# Tuning a minibinder against a PqqD family protein

The surface this binder covered lies on a PqqD family protein from an Acidimicrobiia bacterium. It took in a set of strands bearing tyrosines and aliphatic side chains, along with neighbouring helices and loops. All structures and binding effects described here were computed, and none was measured.

Target sequence: MTDDYKGWDPLDETRNVVLASDALLQELPDGEAVILHMGSEVYYSLDGVALDMWKAIGEADSLAEAREHLASLYEVNVETLANDIRELVVDLESRGLVQII

Starting binder, 85 residues: QNEDEEANLIFIREGYRKKGEEEEEEEEEEEEEEERAELRREILRRLRARMRRRPAGVISEEDLKEFFPEAFARLMEEYREIKRQ

Modelled complex:
């Protein structure tokens, strides 16, 4: 997909996202996960897709790279995937679970 | 938080299908797909009703201990190890 699709640009995909060092992840038997945010002592749950997003974001050097990896895993519209990644990142940042750098 | 009134209680991403799955039986099962989709919507509705007392995406410590005791124990071990540093 190209810049011709106007839905891509609310979060610059050349930026990277770093997982918070005090966010502790534990995978569950059913392919979901839980994150403990140590600073707030709140537990969060991720479904399997969100877990894949968390892993892709943490391993990638940019959001564009994370999106490309996730696109290789799922049959999903690229614009939908980019929007879902953006929404997850904004939500995770608001909870202190990631930082956008 | 104003945003919590409409938020999901669990991070659920619908419409995602792993590549290479579920392609073999699509032609004659459209009615079954609709029934499965309806059942899934009912399950999600019930789950949301159970968890509406919590902020979106949050699982209580009590539920985590009850349903995933080994995962809770591993989280606590890691948490305590970090605190010792």
């Amino acid at each position: 997909m190209t810049d011709d699709y106007k839905g891509w640009d609310p979060l610059d995909e050349t930026r990277n996202v770093v997982l918070a060092s005090d966010a502790l992840l534990q995978e569950l038997p059913d392919g979901e996960a839980v994150i403990l945010h140590m600073g707030s002592e709140v537990y969060y749950s991720l479904d399997g897709v969100a877990l894949d997003m968390w892993k892709a974001i943490g391993e990638a050097d940019s959001l564009a790279e994370a999106r490309e990896h996730l696109a290789s895993l799922y049959e999903v519209n690229v614009e939908t995937l980019a929007n879902d990644i953006r929404e997850l990142v904004v939500d995770l940042e608001s909870r202190g679970l990631v930082q956008i750098i | 938080q104003n945003e919590d009134e409409e938020a999901n209680l669990i991070f659920i991403r619908e419409g995602y299908r792993k590549k290479g799955e579920e392609e073999e039986e699509e032609e004659e099962e459209e009615e079954e797909e609709e029934e499965r989709a309806e059942l899934r919507r009912e399950i999600l509705r019930r789950l949301r009703a159970r968890m509406r007392r919590r902020p979106a995406g949050v699982i209580s410590e009590e539920d985590l201990k009850e349903f995933f005791p080994e995962a809770f124990a591993r989280l606590m071990e890691e948490y305590r190890e970090i605190k010792r540093q």

In the starting model, the binder's short strand paired with the target's backbone, G57 with target S45 and the nearby I59 with target Y43. The binder's second and third helices lay over target L24, V34, L36, M38 and Y43, while its N-terminal stretch reached toward target V49 and Y74.

In each round, a script mutated the incumbent, meaning the best design so far. Mutations always refer to the binder.

## Round 1: A56G and L64M

Predicted binding after A56G and L64M was worse than that of the incumbent, which stayed. In the binder's strand, A56 had made a backbone hydrogen bond to target R95, whereas glycine held no steady contact. The adjacent backbone bonds to target S45 and Y43 also disappeared. In helix 2, M64 touched target V34 and Y43 just as leucine had. Flexible glycine may have loosened the strand, though the mutations were not tested separately.

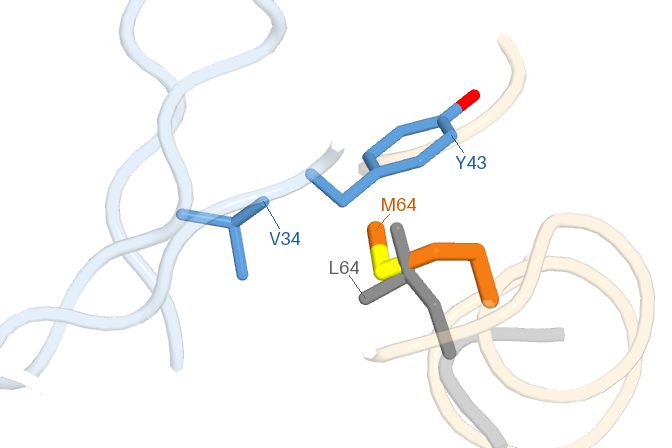
L64M beside target V34 and Y43, with the old side chain gray, the new one orange and target residues blue. Each close-up shows one of several predicted models, with close polar atoms joined by dashes; the text counts only contacts that most of the models share.

## Round 2: K18R and A56M

With K18R and A56M in place, predicted binding rose sharply, and this design became the incumbent. M56 traded alanine's hydrogen bond for packing against target Y44, L46, D91, L92 and R95. A long, flexible, nonpolar side chain plausibly suits that patch of ring and aliphatic carbons.

In the N-terminal loop, R18 gave up lysine's salt bridge to target D52 and its contact with target Y74. The pose shifted: binder F11, R13 and Y16 shed contacts, while binder R48 formed a salt bridge with target D30 and binder M51 met target E32. Methionine offered the likelier explanation, but the gain belonged to the pair.

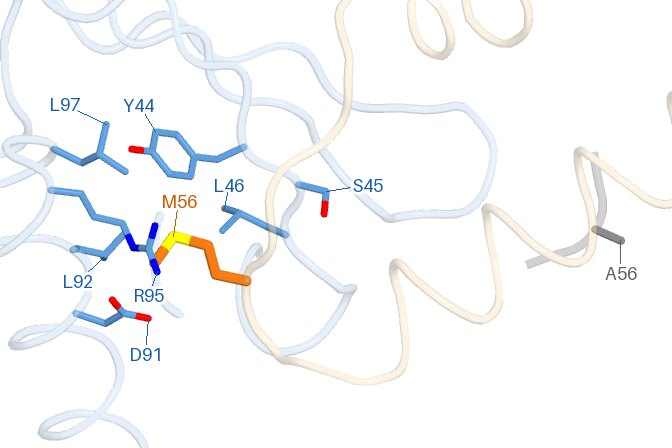
A56M among target Y44, L46, D91, L92 and R95, with the old binder laid onto the new pose.

## Round 3: A37R and G57V

A37R and G57V were together neutral for predicted binding, so neither was kept. Position 37, in helix 1, had no steady target contact as either residue. V57 preserved glycine's backbone bond to target S45, suggesting that this strand position had room for a side chain. Binder I59 gained target Y44 but lost V34, and binder M56 lost target R95.

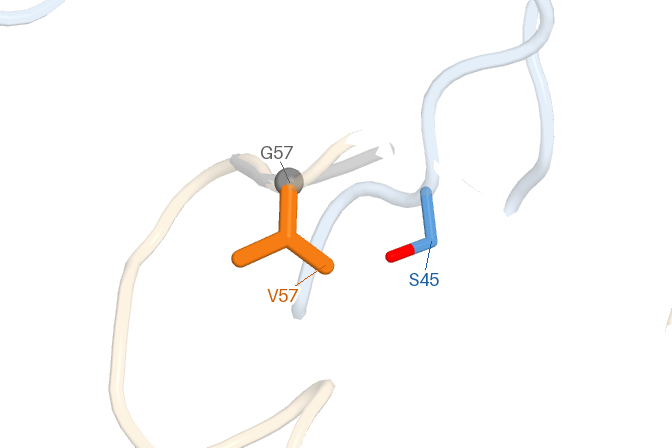
G57V next to target S45.

## Round 4: M56R and I59S

After M56R and I59S, predicted binding was far worse than the incumbent's, and the pair was dropped. No reliable pose emerged, so the new contacts were unknown. M56 had occupied the patch around target L46 and L92, and I59 had packed against target V34 and Y43. Arginine would bring positive charge near target R95, and serine would remove hydrophobic bulk. Either could have been costly.

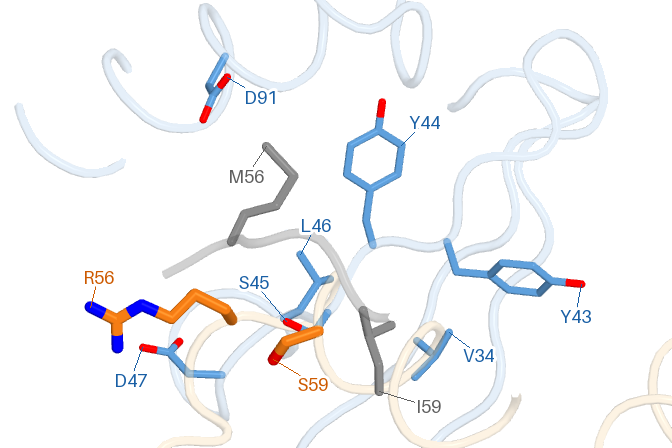
M56R and I59S near target V34, Y43, Y44 and L46, with the variant laid onto the earlier design's pose.

## Round 5: L64F and I82T

With L64F and I82T, modelled binding fell, leaving the incumbent in place. F64 retained leucine's partners, target V34 and Y43. In helix 3, I82 had touched target L24 and M38, but the smaller, more polar threonine reached only M38. The pose shifted, bringing binder Y16 against target V49, M53 and Y74 and breaking binder R52's salt bridge with target E32. Thinner packing at 82 or crowding at 64 might have been responsible.

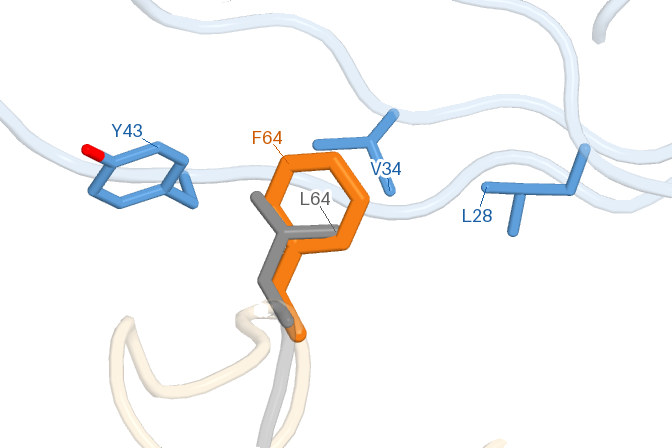
L64F with target L28, V34 and Y43.

## Round 6: E61R and I82V

E61R and I82V were predicted to be unfavorable for binding and were discarded. In helix 2, R61 lay against target Y43 as glutamate had. V82, like threonine, kept target M38 and lost L24, while binder R48 lost its salt bridge to target D30. Since valine is nonpolar, the repeated loss of L24 suggested that isoleucine's length mattered.

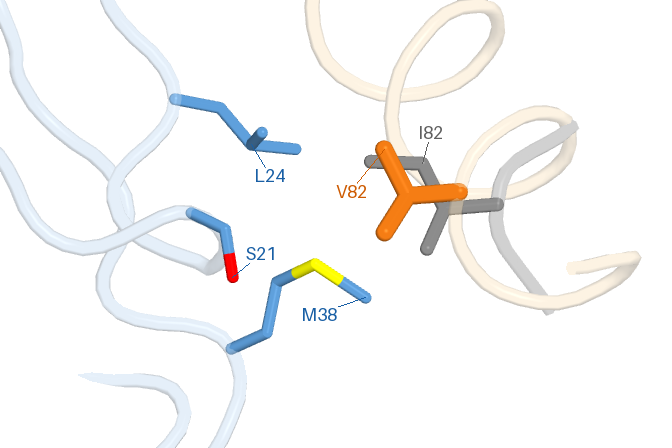
I82V with target S21, L24 and M38.

## Round 7: P55L and G57S

Binding after P55L and G57S was predicted to be far weaker than the incumbent's, with no trustworthy pose, and the incumbent stood. P55, in the loop entering the strand, had made a backbone bond with target D47, and G57 with target S45. Valine had already been tolerated at 57, so serine's size was an unlikely cause. Losing proline's rigidity, or adding a polar hydroxyl, may have unsettled the pairing.

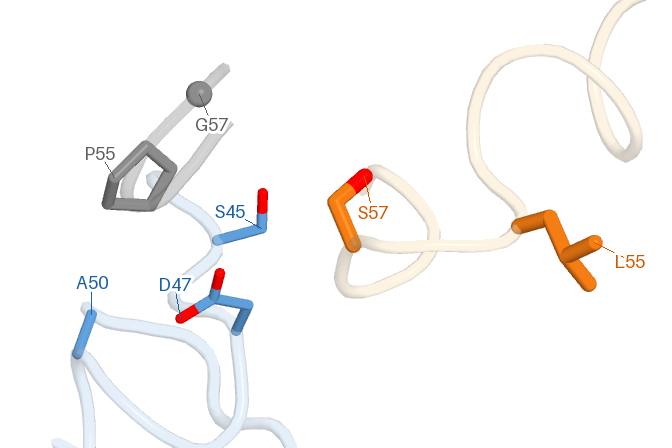
P55L and G57S near target S45, D47 and A50, with the variant laid onto the earlier design's pose.

## Round 8: L75M and K83R

With L75M and K83R in helix 3, computed binding stayed level, and the incumbent was retained. L75 had packed against target L24, Q26, L36 and Y43. Methionine lost L24, kept the others and added V34 and I35. R83 touched target M38 as lysine had. Both mutations preserved their chemical class, which probably explained the tolerance.

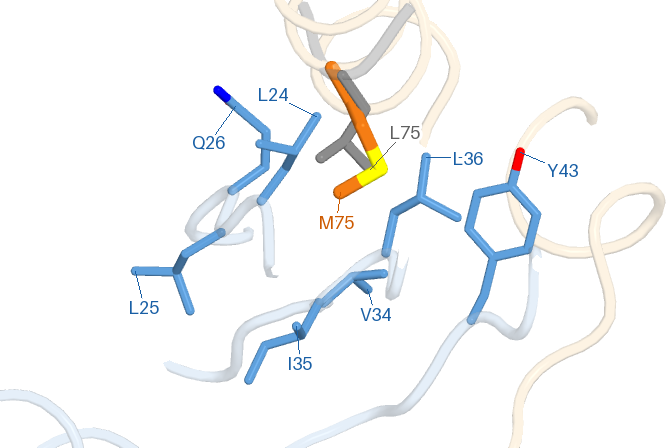
L75M among target L24, Q26, V34, I35, L36 and Y43.

## Round 9: F68V and R74L

F68V and R74L were strongly unfavorable for predicted binding and were not adopted. Loop residue 68 still touched target L28, and helix 3 residue 74 still touched target Q26. Elsewhere, binder M51 and R52 lost target E32, and binder M56 exchanged target R95 for L88. These changes did not readily explain so large a drop, although valine would cover less of L28 than a phenyl ring.

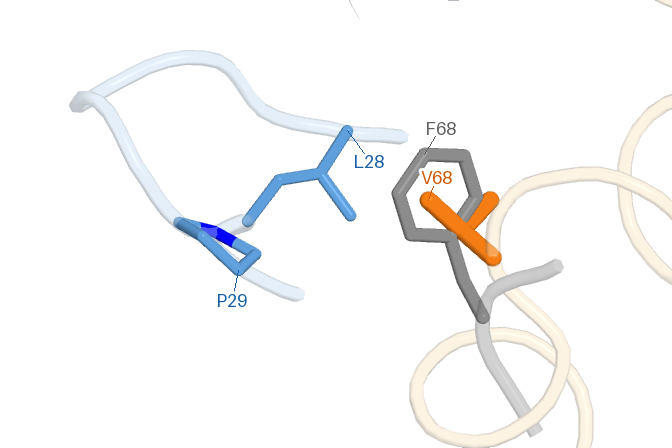
F68V beside target L28 and P29.

## Round 10: L64M and I82E

Modelled binding after L64M and I82E was poorer than the incumbent's, so both were dropped. M64 again kept target V34 and Y43. E82 retained target M38 but lost L24, putting a carboxylate beside a nonpolar patch. The pose shifted, and binder R48 left target D30. Every replacement of I82 had now lost L24, though L64M had also appeared in a weaker design and could not be cleared.

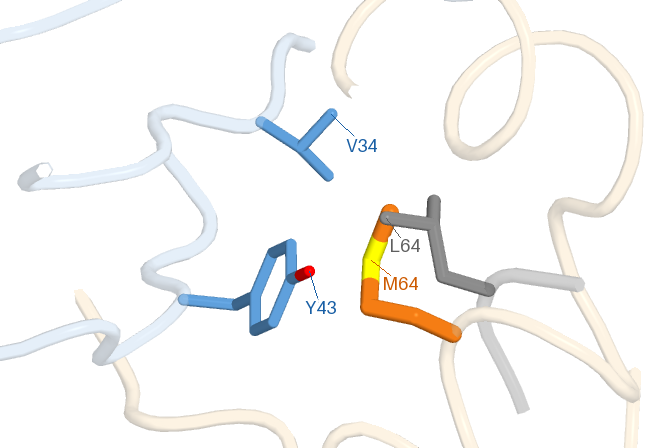
L64M against target V34 and Y43.

## Round 11: G57V and E61R

With G57V and E61R in place, predicted binding rose, making this the new incumbent. V57 kept the backbone bond to target S45, and R61 kept the contact with target Y43. Binder I59 moved from target V34 to Y44, binder L75 picked up V34, and binder M51 lost target E32.

Valine favors strand geometry, and arginine may suit this acidic target better than glutamate. However, G57V had been neutral alongside A37R, and E61R unfavorable alongside I82V, so any benefit seemed to depend on the combination.

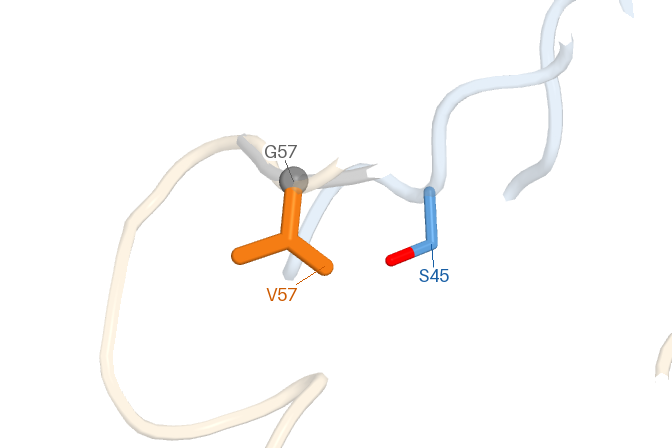
G57V alongside target S45.

## Round 12: K19V and M76E

K19V and M76E were unfavorable for computed binding, and the incumbent remained. At the start of helix 1, K19 had no steady contact by this stage, whereas V19 touched target L73 and Y74 and made a backbone bond with L73. In helix 3, E76 replaced methionine's packing on target Y43 with a hydrogen bond. Binder R52 also lost its salt bridge to target E32. The new bonds may not have repaid the loss of nonpolar cover on Y43.

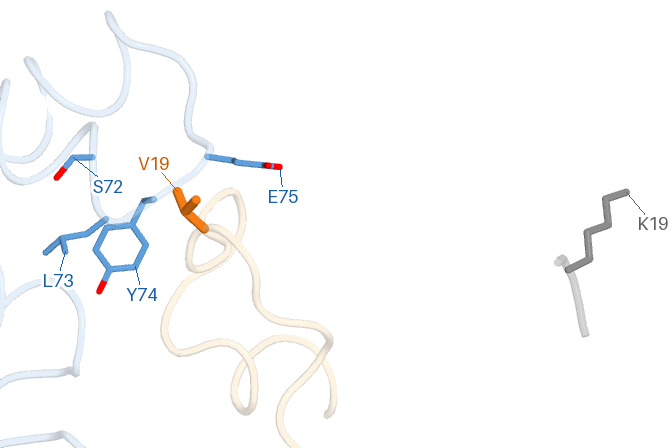
K19V near target S72, L73, Y74 and E75, with the old binder laid onto the new pose.

## Round 13: V58P and M76E

After V58P and M76E, predicted binding was much worse than the incumbent's, and the variant was set aside. V58 had packed against target V42 and Y44, but proline kept only Y44. E76 again hydrogen-bonded to target Y43, and the binder's salt bridges from R48 to target D30 and from R52 to target E32 were lost. Proline fits poorly within strands, which may explain why this drop exceeded the previous one.

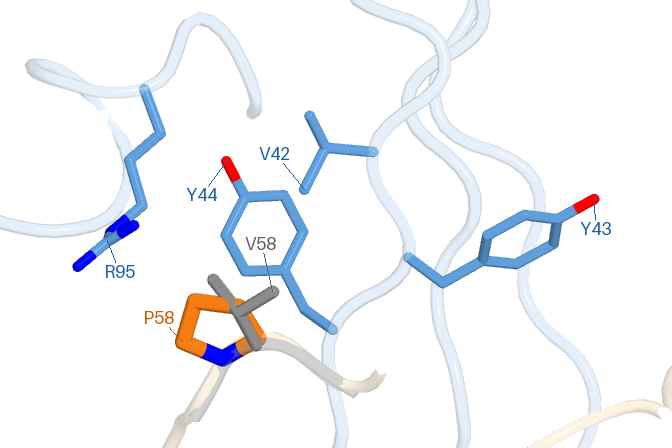
V58P with target V42, Y43, Y44 and R95.

## Round 14: L64D and F72M

With L64D and F72M, predicted binding fell steeply, and the incumbent was unchanged. The variant could not be placed with confidence. L64 had covered target V34 and Y43, and F72, in helix 3, had also packed against Y43. Methionine and phenylalanine at 64 had both preserved those contacts, making a buried aspartate charge the leading suspect. Losing the ring at 72 could also have contributed.

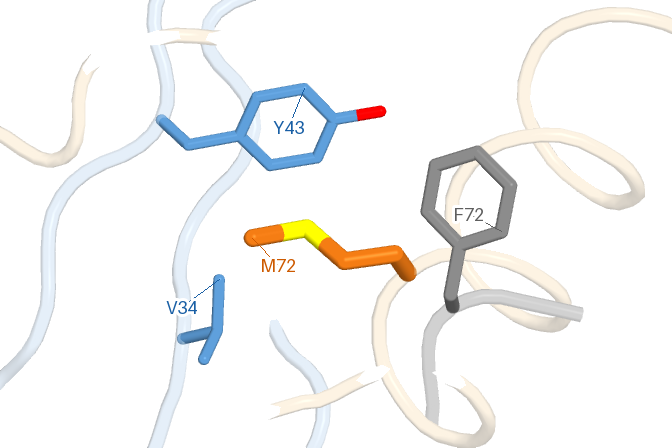
F72M near target V34 and Y43.

## Round 15: K19V and Y79F

K19V and Y79F were predicted to be unfavorable for binding and were not carried forward. This time V19, like lysine, made no steady contact. In helix 3, Y79 had packed against target L24, L36 and M38 and hydrogen-bonded to target E41. Phenylalanine, lacking the hydroxyl, lost that bond and also L24. This offered a plausible cause, although both designs containing K19V had fared worse.

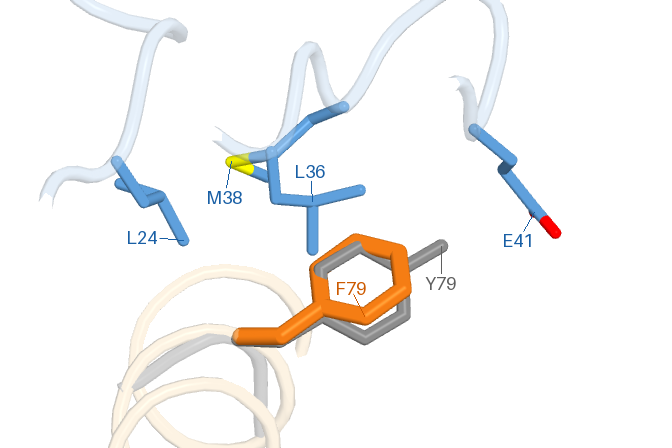
Y79F among target L24, L36, M38 and E41.

## Round 16: R13P and R40Q

Computed binding after R13P and R40Q was worse than that of the incumbent, which was kept. R13 had no steady contact in the incumbent, whereas P13 touched target D47 and V49 from the N-terminal loop. Position 40, in helix 1, made no lasting contact either way. Binder R48 and R52 lost salt bridges to target D30 and E32, respectively. Removing positive charge may have hurt, but the local contacts did not explain the decline.

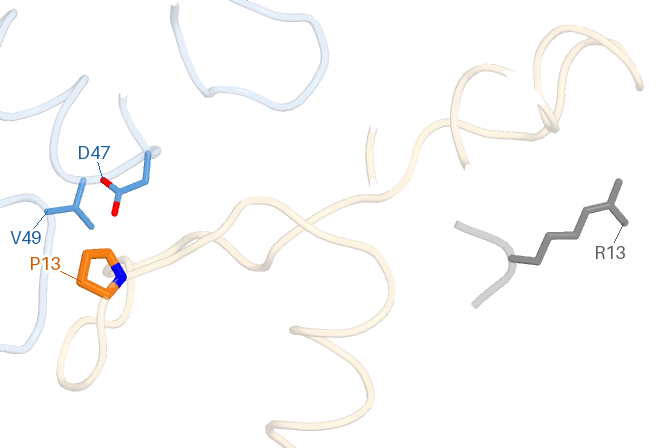
R13P beside target D47 and V49, with the old binder laid onto the new pose.

## What the predictions favor for this target

The best design came from round 11 and carried K18R, A56M, G57V and E61R. Its predicted binding was far better than that of the starting binder, and its interface was modelled with confidence.

Final binder: QNEDEEANLIFIREGYRRKGEEEEEEEEEEEEEEERAELRREILRRLRARMRRRPMVVISREDLKEFFPEAFARLMEEYREIKRQ

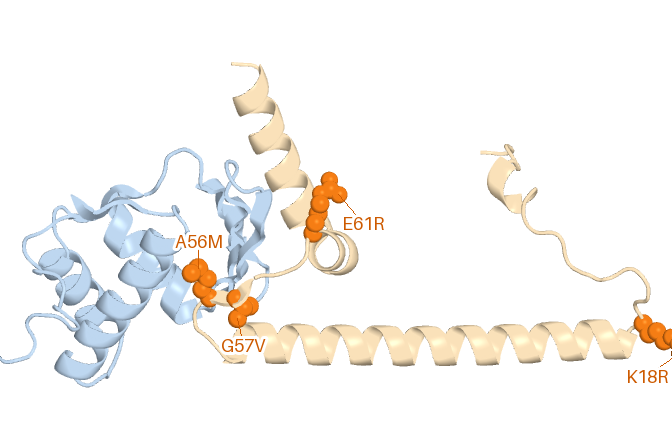
The final complex, with the target pale blue, the binder pale orange and side chains that differ from the start as orange spheres.

Because mutations came in pairs, the preferences at individual positions are inferences. The predictions favor a well-ordered strand region, with binder P55, V57 and I59 pairing with the backbone of target D47, S45 and Y43. Binder V58 covers target V42 and Y44, and a long nonpolar side chain at 56, here methionine, fills the patch around target L46 and L92.

They also favor hydrophobic cover for target Y43 from binder I59, L64, F72, L75 and M76, with methionine tolerated at 75. Further out, they favor phenylalanine at 68 against target L28, isoleucine at 82 spanning target L24 and M38, and tyrosine at 79 bonding to target E41. At the rim, binder R48 and R52 complement target D30 and E32.

The modelled results argue against glycine or arginine at 56, proline at 58, replacing P55, and shortening I82. They also discourage polar or acidic residues at 59, 64, 76 and 82. New contacts from the binder's N-terminal stretch were not enough to improve predicted binding, so the strand pairing and the nonpolar packing around it deserve priority.